A tyrosine on a helix lies at the heart of this site on a Fur family transcriptional regulator from Actinomycetota. Around it are further helical side chains, strands and charged loops, which an 85-residue minibinder faces with its β-sheet. All structures and binding effects described here are computed predictions, not measurements.

Target sequence: MSTRRDAVRQTLSESSGFRSAQDLYADLRADGSKIGLTTVYRALQALSDSGEIDVLRNDDGEAVYRACGTESHHHHLVCRVCGTAVEIEGPTVESWAAETGAKHGFTDVTHTVEVFGTCPRCSS

Starting binder: SSEELRRIKRLLREGAEVQVYIDEDGIAIFVKRGREFYVFMLDRETKNVEQVYVDKGNALVEVPLTEEEKRELKEELKKVIKENQ

Folding the sequences together gives this model.
Amino acid sequence: MSTRRDAVRQTLSESSGFRSAQDLYADLRADGSKIGLTTVYRALQALSDSGEIDVLRNDDGEAVYRACGTESHHHHLVCRVCGTAVEIEGPTVESWAAETGAKHGFTDVTHTVEVFGTCPRCSS
Amino acid sequence: SSEELRRIKRLLREGAEVQVYIDEDGIAIFVKRGREFYVFMLDRETKNVEQVYVDKGNALVEVPLTEEEKRELKEELKKVIKENQ
């Protein structure tokens, strides 16, 4: 049964921006759920494996999660205060990474790029 | 792997930030120091280690441990639970 996974997915999809597993757990508890934190993490792992959620590392090194739309390869601009995220297109970054790897003789080049800042709402 | 287990043991000894959650589904132990982050999932009754996750860049990845390594880790984590109650 994946009803508890569905609850985690639903809670995450109702959130704006990226949330930690503990944030999701606290939200679920506040709503009266008895879902345990181990179940939340296992659900997040399964959702990540299936490509249904995005995962990134915040400034503190914690994993934060967001429900994934139909996007397949996007970078994010993330508010370090509230977690709101804007999708950003990075074809120049992808070309730069590939060219840099090739210039130095590397194959199978991959990259990760996240951009952090403070959104207009949090910077006033 | 034995390298991963040694890294985990070092982290536990060096005063990493630890949070312990005990609830209806089990025991979750979070260990963080700087950018090192592990999540340990234990059975509530036996305290057997069921899964371990580690930060591998932009993903949380399950740490492959043998059953023997899990038994060894269990004994270390029991101390952590006791110290954080």
């Amino acid at each position: 049964m994946s009803t508890r996974r569905d609850a985690v997915r639903q809670t995450l999809s109702e959130s704006s921006g990226f949330r930690s597993a503990q944030d999701l757990y606290a939200d679920l508890r506040a709503d009266g759920s008895k879902i345990g934190l181990t179940t939340v993490y296992r659900a997040l792992q399964a959702l990540s494996d299936s490509g249904e959620i995005d995962v990134l590392r915040n400034d503190d090194g914690e994993a934060v999660y967001r429900a994934c739309g139909t996007e397949s390869h996007h970078h994010h601009l993330v508010c370090r205060v509230c977690g709101t995220a804007v999708e950003i297109e990075g074809p120049t970054v992808e070309s730069w990474a590939a060219e840099t790897g090739a210039k130095h003789g590397f194959t199978d080049v991959t990259h990760t790029v996240e951009v952090f800042g403070t959104c207009p709402r949090c910077s006033s | 792997s034995s390298e991963e287990l040694r890294r985990i043991k070092r982290l536990l000894r060096e005063g990493a930030e630890v949070q312990v959650y005990i609830d209806e589904d089990g025991i979750a132990i979070f260990v963080k120091r700087g950018r090192e982050f592990y999540v340990f999932m234990l059975d509530r009754e036996t305290k057997n280690v069921e899964q371990v996750y580690v930060d591998k860049g932009n993903a949380l990845v399950e740490v492959p441990l043998t059953e023997e390594e899990k038994r060894e880790l269990k004994e270390e984590l029991k101390k952590v639970i006791k110290e954080n109650q």

Each mutant is built on and compared with the reference, the best design so far.

## Mutant 1: Y21A

Y21A, in the binder's first strand, has a strongly negative predicted effect. The tyrosine rests against target Q22, Y25 and L37, whereas the alanine mutant cannot be placed reliably. A methyl group is probably too small to span this patch.

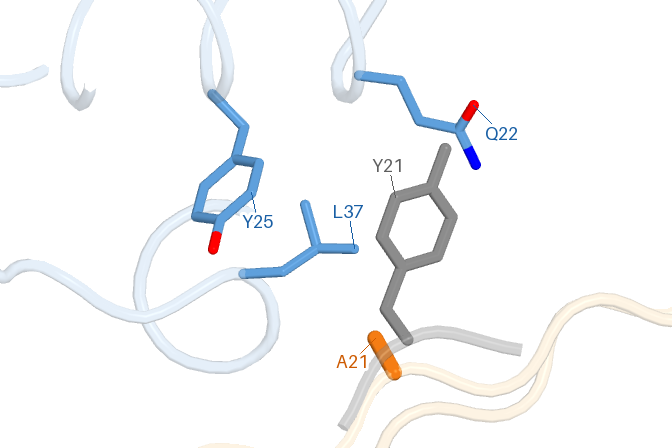
Y21A beside target Q22, Y25 and L37, with the old side chain gray, the new one orange and target residues blue. Throughout, dashed lines are the polar contacts of just the one model drawn; a bond that most other predictions lack is treated as absent in the text.

## Mutant 2: M41L

M41L, in the third strand, is expected to enhance affinity and becomes the reference. Methionine touches target T38, Y41 and R42. Leucine keeps T38 and R42, while binder Y53 picks up target Y41. The less flexible leucine may cost less to hold against the helix.

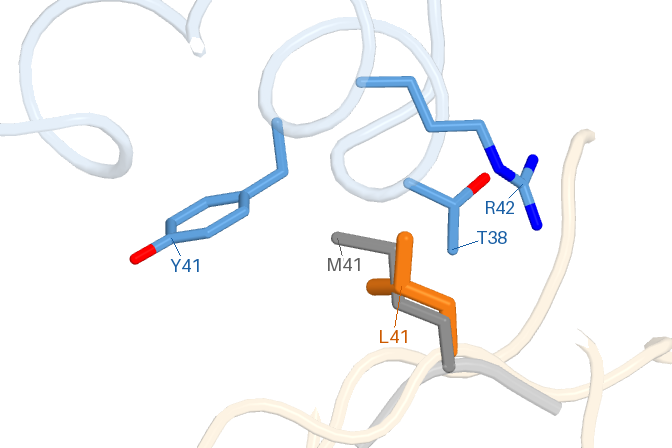
M41L with target T38, Y41 and R42.

## Mutant 3: D55M

With D55M, in the fourth strand, the modelled interaction gets much stronger, and the mutation is carried forward. Aspartate forms a salt bridge with target R57. Methionine still lies against R57, adds a backbone hydrogen bond to it and reaches target A63. Binder K32 also switches from target D60 to E62. Nonpolar packing seems worth more here than the charge pair.

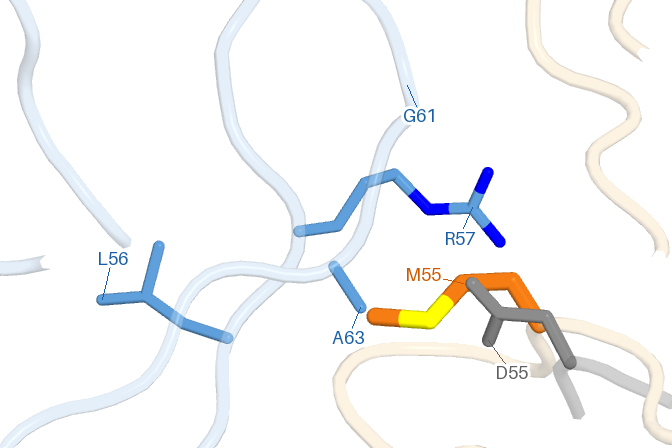
D55M among target L56, R57, G61 and A63.

## Mutant 4: D25L

The loop mutation D25L is far inferior by the score. Aspartate pairs with target R4 and hydrogen-bonds to target T39 and the G36 backbone. Leucine's side chain can do neither, which likely explains why no dependable binding geometry emerges.

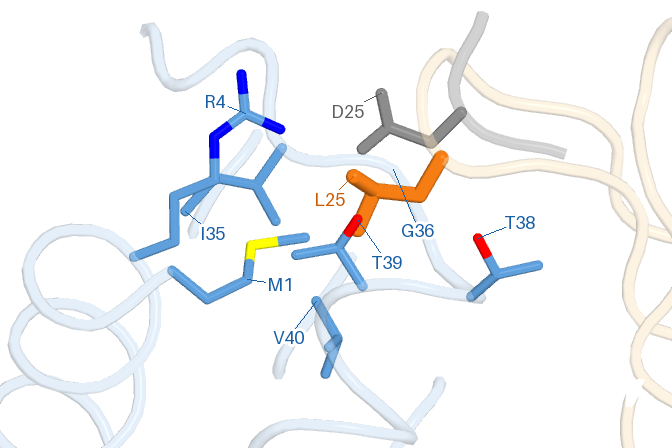
D25L laid onto the reference pose, near target R4, G36, T38 and T39.

## Mutant 5: L41A

L41A is expected to reduce affinity. In the current reference, leucine contacts target T38, Y41 and R42, but alanine reaches only T38. The position appears to need enough bulk to cover the helix face.

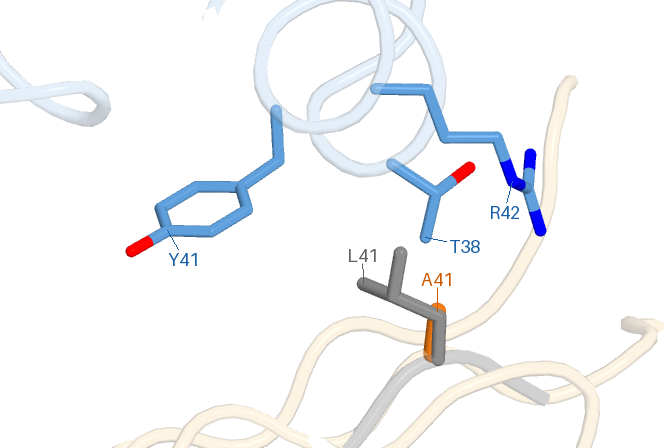
L41A facing target T38, Y41 and R42.

## Mutant 6: K32Y

For K32Y, in the second strand, the predicted effect is strongly negative. Lysine makes a salt bridge with target E62, and with tyrosine the binder's placement becomes uncertain. The lost charge and a bulky ring may both contribute.

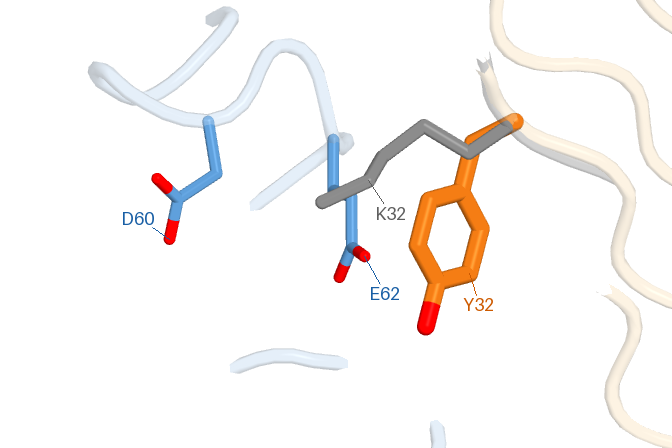
K32Y overlaid on the reference pose, beside target D60 and E62.

## Mutant 7: D23Y

D23Y, in the first strand, weakens the modelled interaction. Aspartate hydrogen-bonds to target Y25 and the L37 backbone. Tyrosine instead bonds to target Q22 and leans on Y25 and L37. Binder Y21 loses those last two partners, and binder D25 loses its salt bridge to target R4. The new ring apparently gains contacts at its neighbors' expense.

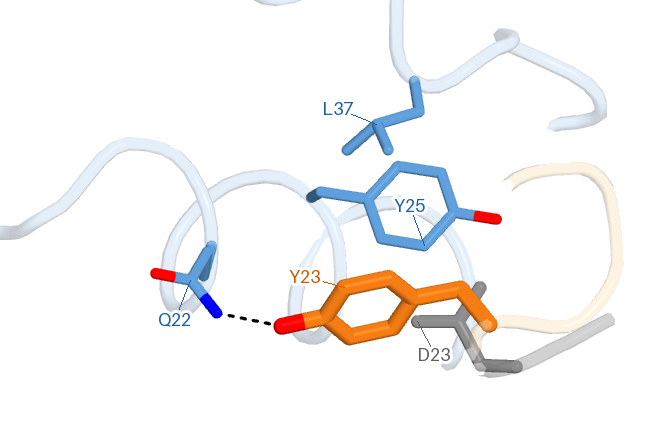
D23Y with target Q22, Y25 and L37, the old binder laid onto the new pose.

## Mutant 8: V39I

The predicted effect of V39I, in the third strand, is neutral, so valine stays. Both side chains sit against target Y41, and the extra carbon finds no new partner.

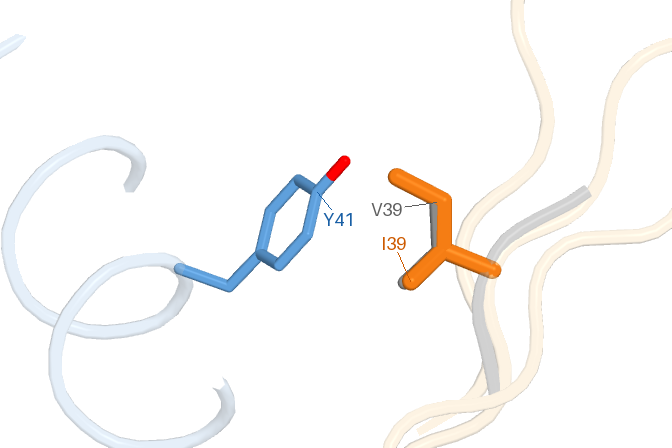
V39I next to target Y41.

## Mutant 9: M55E

M55E is expected to reduce affinity sharply. Methionine lies against target R57 and A63, while glutamate yields no trustworthy complex. Despite the nearby arginine, a carboxylate seems poorly suited to this partly nonpolar spot.

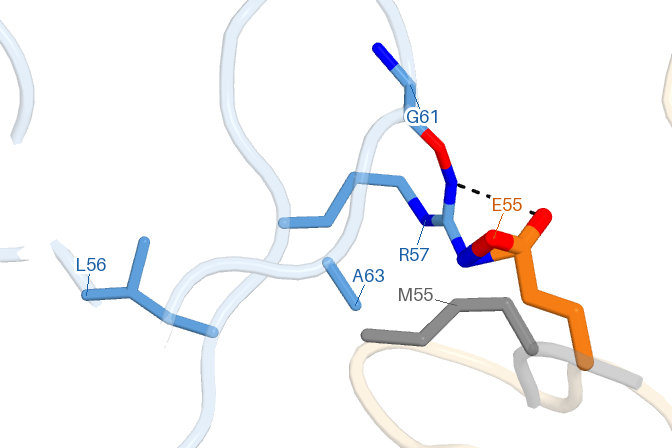
M55E with target L56, R57, G61 and A63.

## Mutant 10: R35K

R35K, in a binder loop, is about level by the score and is not kept. Either residue makes a backbone hydrogen bond to target R57, so the swap preserves both contact and charge.

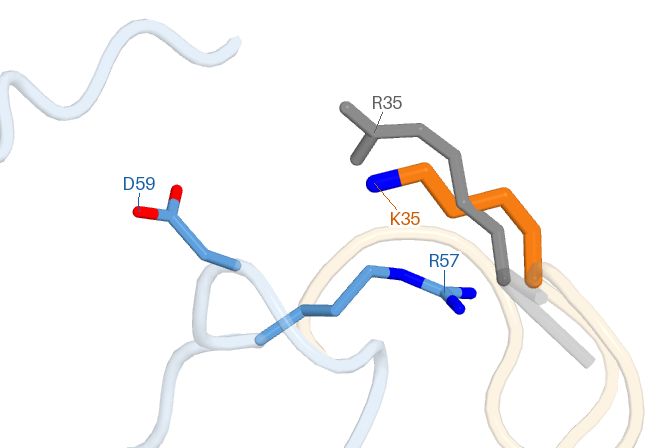
R35K near target R57 and D59.

## Mutant 11: G26Q

With G26Q, in the second strand, the modelled interaction gets much weaker. Glycine only grazes target T38, and the mutant has no reliable docking position. There may be no room for a side chain, or the adjoining loop may need glycine's backbone freedom.

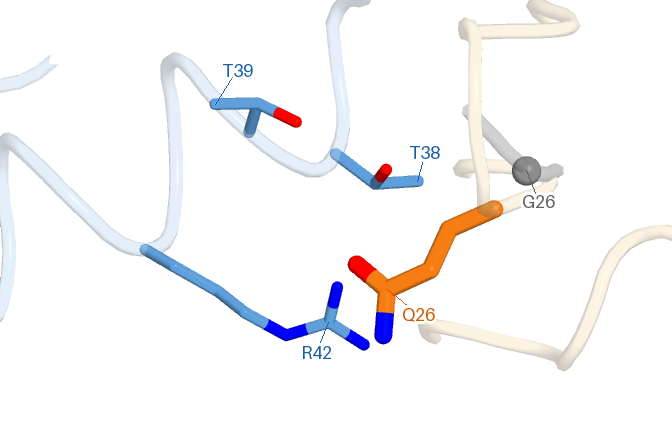
G26Q placed on the reference pose, with target T38, T39 and R42.

## Mutant 12: L41D

L41D has a large negative predicted effect. Leucine covers target T38, Y41 and R42, but aspartate leaves the binding mode unresolved. Together with the alanine result, this suggests a need for nonpolar bulk, even beside an arginine.

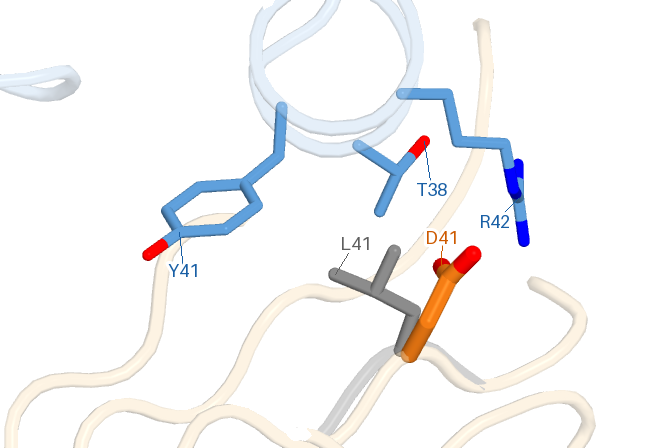
L41D superimposed on the reference pose, facing target T38, Y41 and R42.

## Mutant 13: F30V

F30V, in the second strand, is superior by the score and becomes the reference. Phenylalanine presses on target Q22, L37 and Y41, whereas valine merely brushes Q22 and Y41. The contacts do not explain the gain, though relief of crowding is possible.

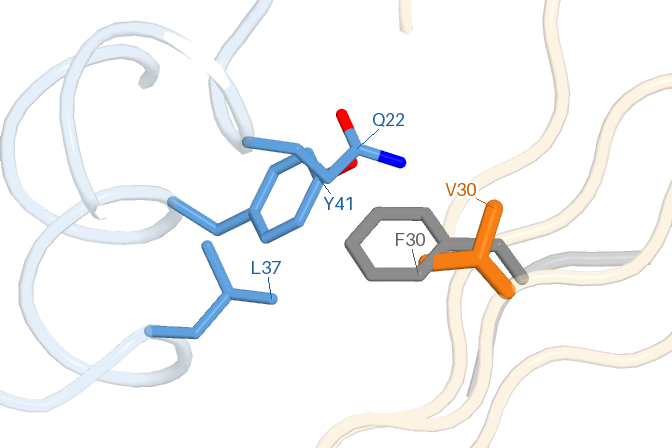
F30V among target Q22, L37 and Y41.

## Mutant 14: E50Y

E50Y, in the fourth strand, leaves predicted affinity about the same, and glutamate stays. A salt bridge with target R42 gives way to packing against that arginine, apparently an even trade.

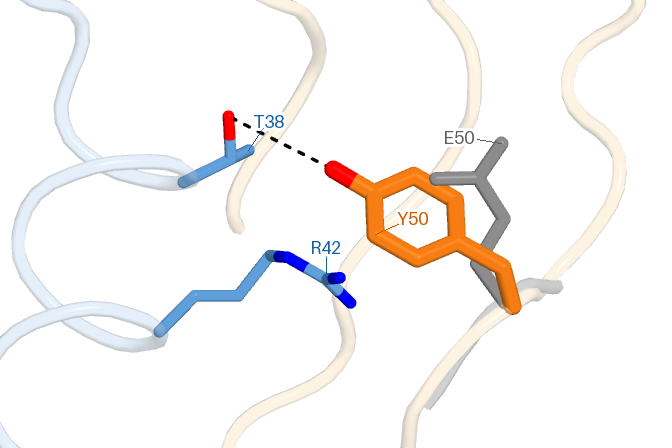
E50Y beside target T38 and R42.

## Mutant 15: R35A

With R35A the modelled interaction is essentially unchanged, and the reference stands. Alanine removes a positive charge close to target R57 and keeps the backbone hydrogen bond to it. As with lysine, the side chain seems to matter little.

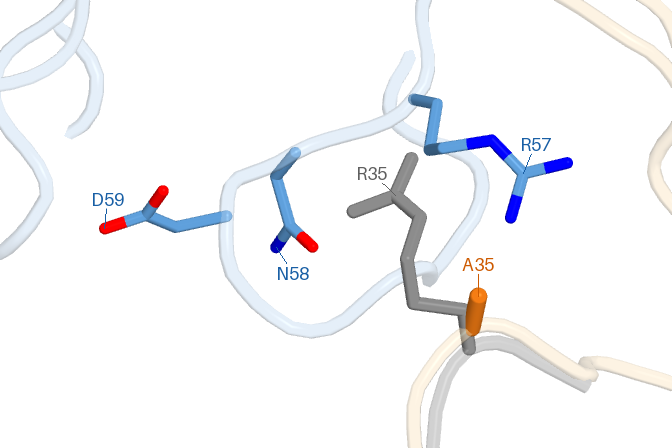
R35A with target R57, N58 and D59.

## Mutant 16: K32E

The charge reversal K32E is inferior by the score. Lysine pairs with target E62, while glutamate holds no lasting contact with the target. An acid is plausibly repelled by this acidic stretch.

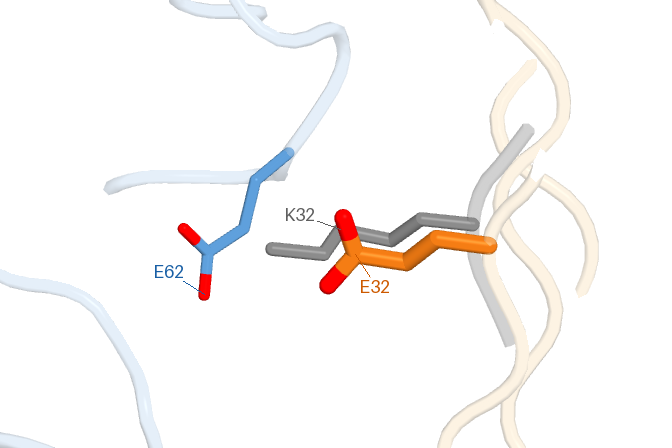
K32E near target E62.

## Mutant 17: M55D

M55D restores the starting residue and is expected to reduce affinity greatly. The salt bridge to target R57 returns, but the backbone hydrogen bond and the contact with target A63 disappear. Binder Y21, K32 and F37 also lose some packing, suggesting that methionine helps seat the wider interface.

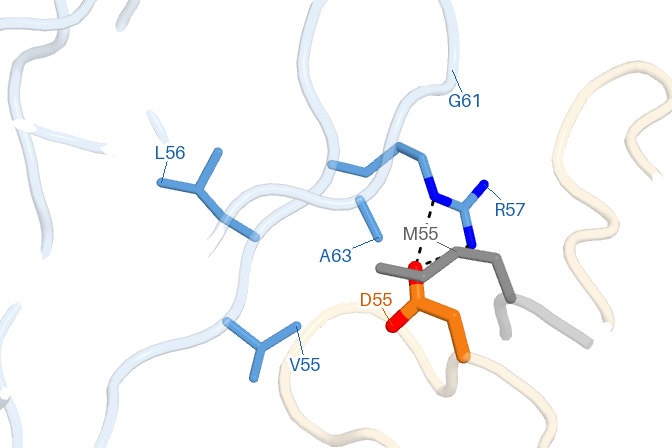
M55D among target V55, L56, R57, G61 and A63.

## Mutant 18: M55K

For M55K, the predicted effect is negative. Lysine lies along target V55, L56 and R57 and forms a salt bridge with target E114, but lacks methionine's backbone hydrogen bond and its contact with target A63. Binder Y21 and D23 also let go of target Y25. Lysine's long hydrocarbon stem may partly mimic methionine, making it less costly than the acids.

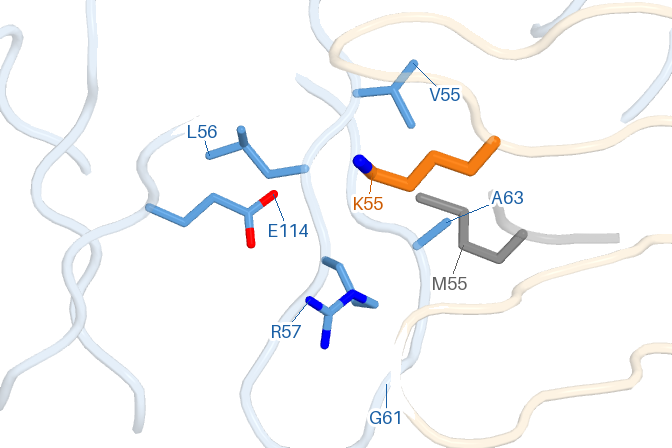
M55K with target V55, L56, R57, A63 and E114.

## Mutant 19: L60T

L60T, in the fifth strand, has a neutral predicted effect and is not retained. Threonine gives up leucine's packing against target Y41, keeps the backbone hydrogen bond to target Q45 and adds a side-chain bond to it. The changes seem to cancel.

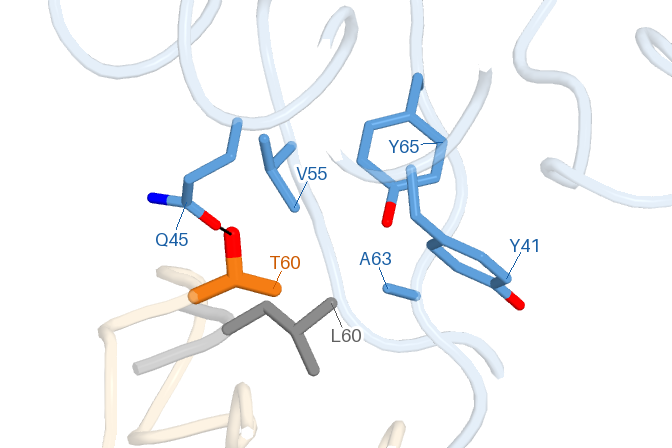
L60T near target Y41, Q45, V55, A63 and Y65.

## What the target wants

The best design is F30V+M41L+D55M. It is far superior to the start by the score, and its interface is predicted with confidence.

Final binder: SSEELRRIKRLLREGAEVQVYIDEDGIAIVVKRGREFYVFLLDRETKNVEQVYVMKGNALVEVPLTEEEKRELKEELKKVIKENQ

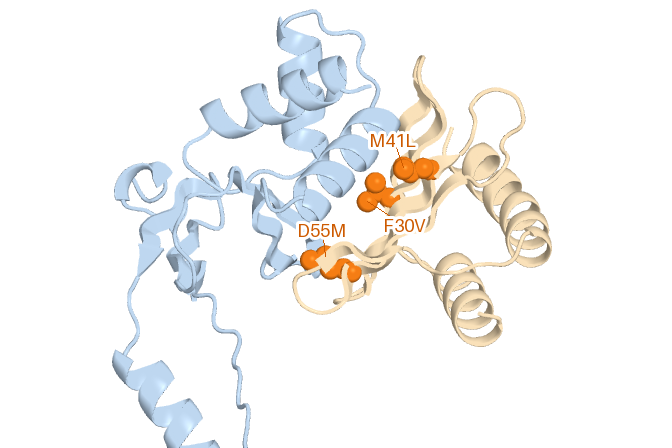
The final complex, with the target pale blue, the binder pale orange and the side chains of F30V+M41L+D55M as orange spheres.

The predictions favor medium-sized nonpolar side chains at two binder positions: leucine at 41, against target T38, Y41 and R42, and methionine at 55, against target R57 and A63. At binder position 30 they prefer valine to phenylalanine. They also favor keeping the binder's aromatic Y21, the hydrogen-bonding aspartates D23 and D25, glycine at 26, and the positive K32 opposite target E62. Binder positions 35, 39, 50 and 60 tolerate the substitutions tried.

On the same computed evidence, a binder should avoid alanine at 21 or 41, bulkier replacements at 23, 25 or 26, and an aromatic or acidic residue at 32. An acid at 41 and either charge at 55 are also disfavored: although both positions face a target arginine, the models reward nonpolar packing there over charge pairing.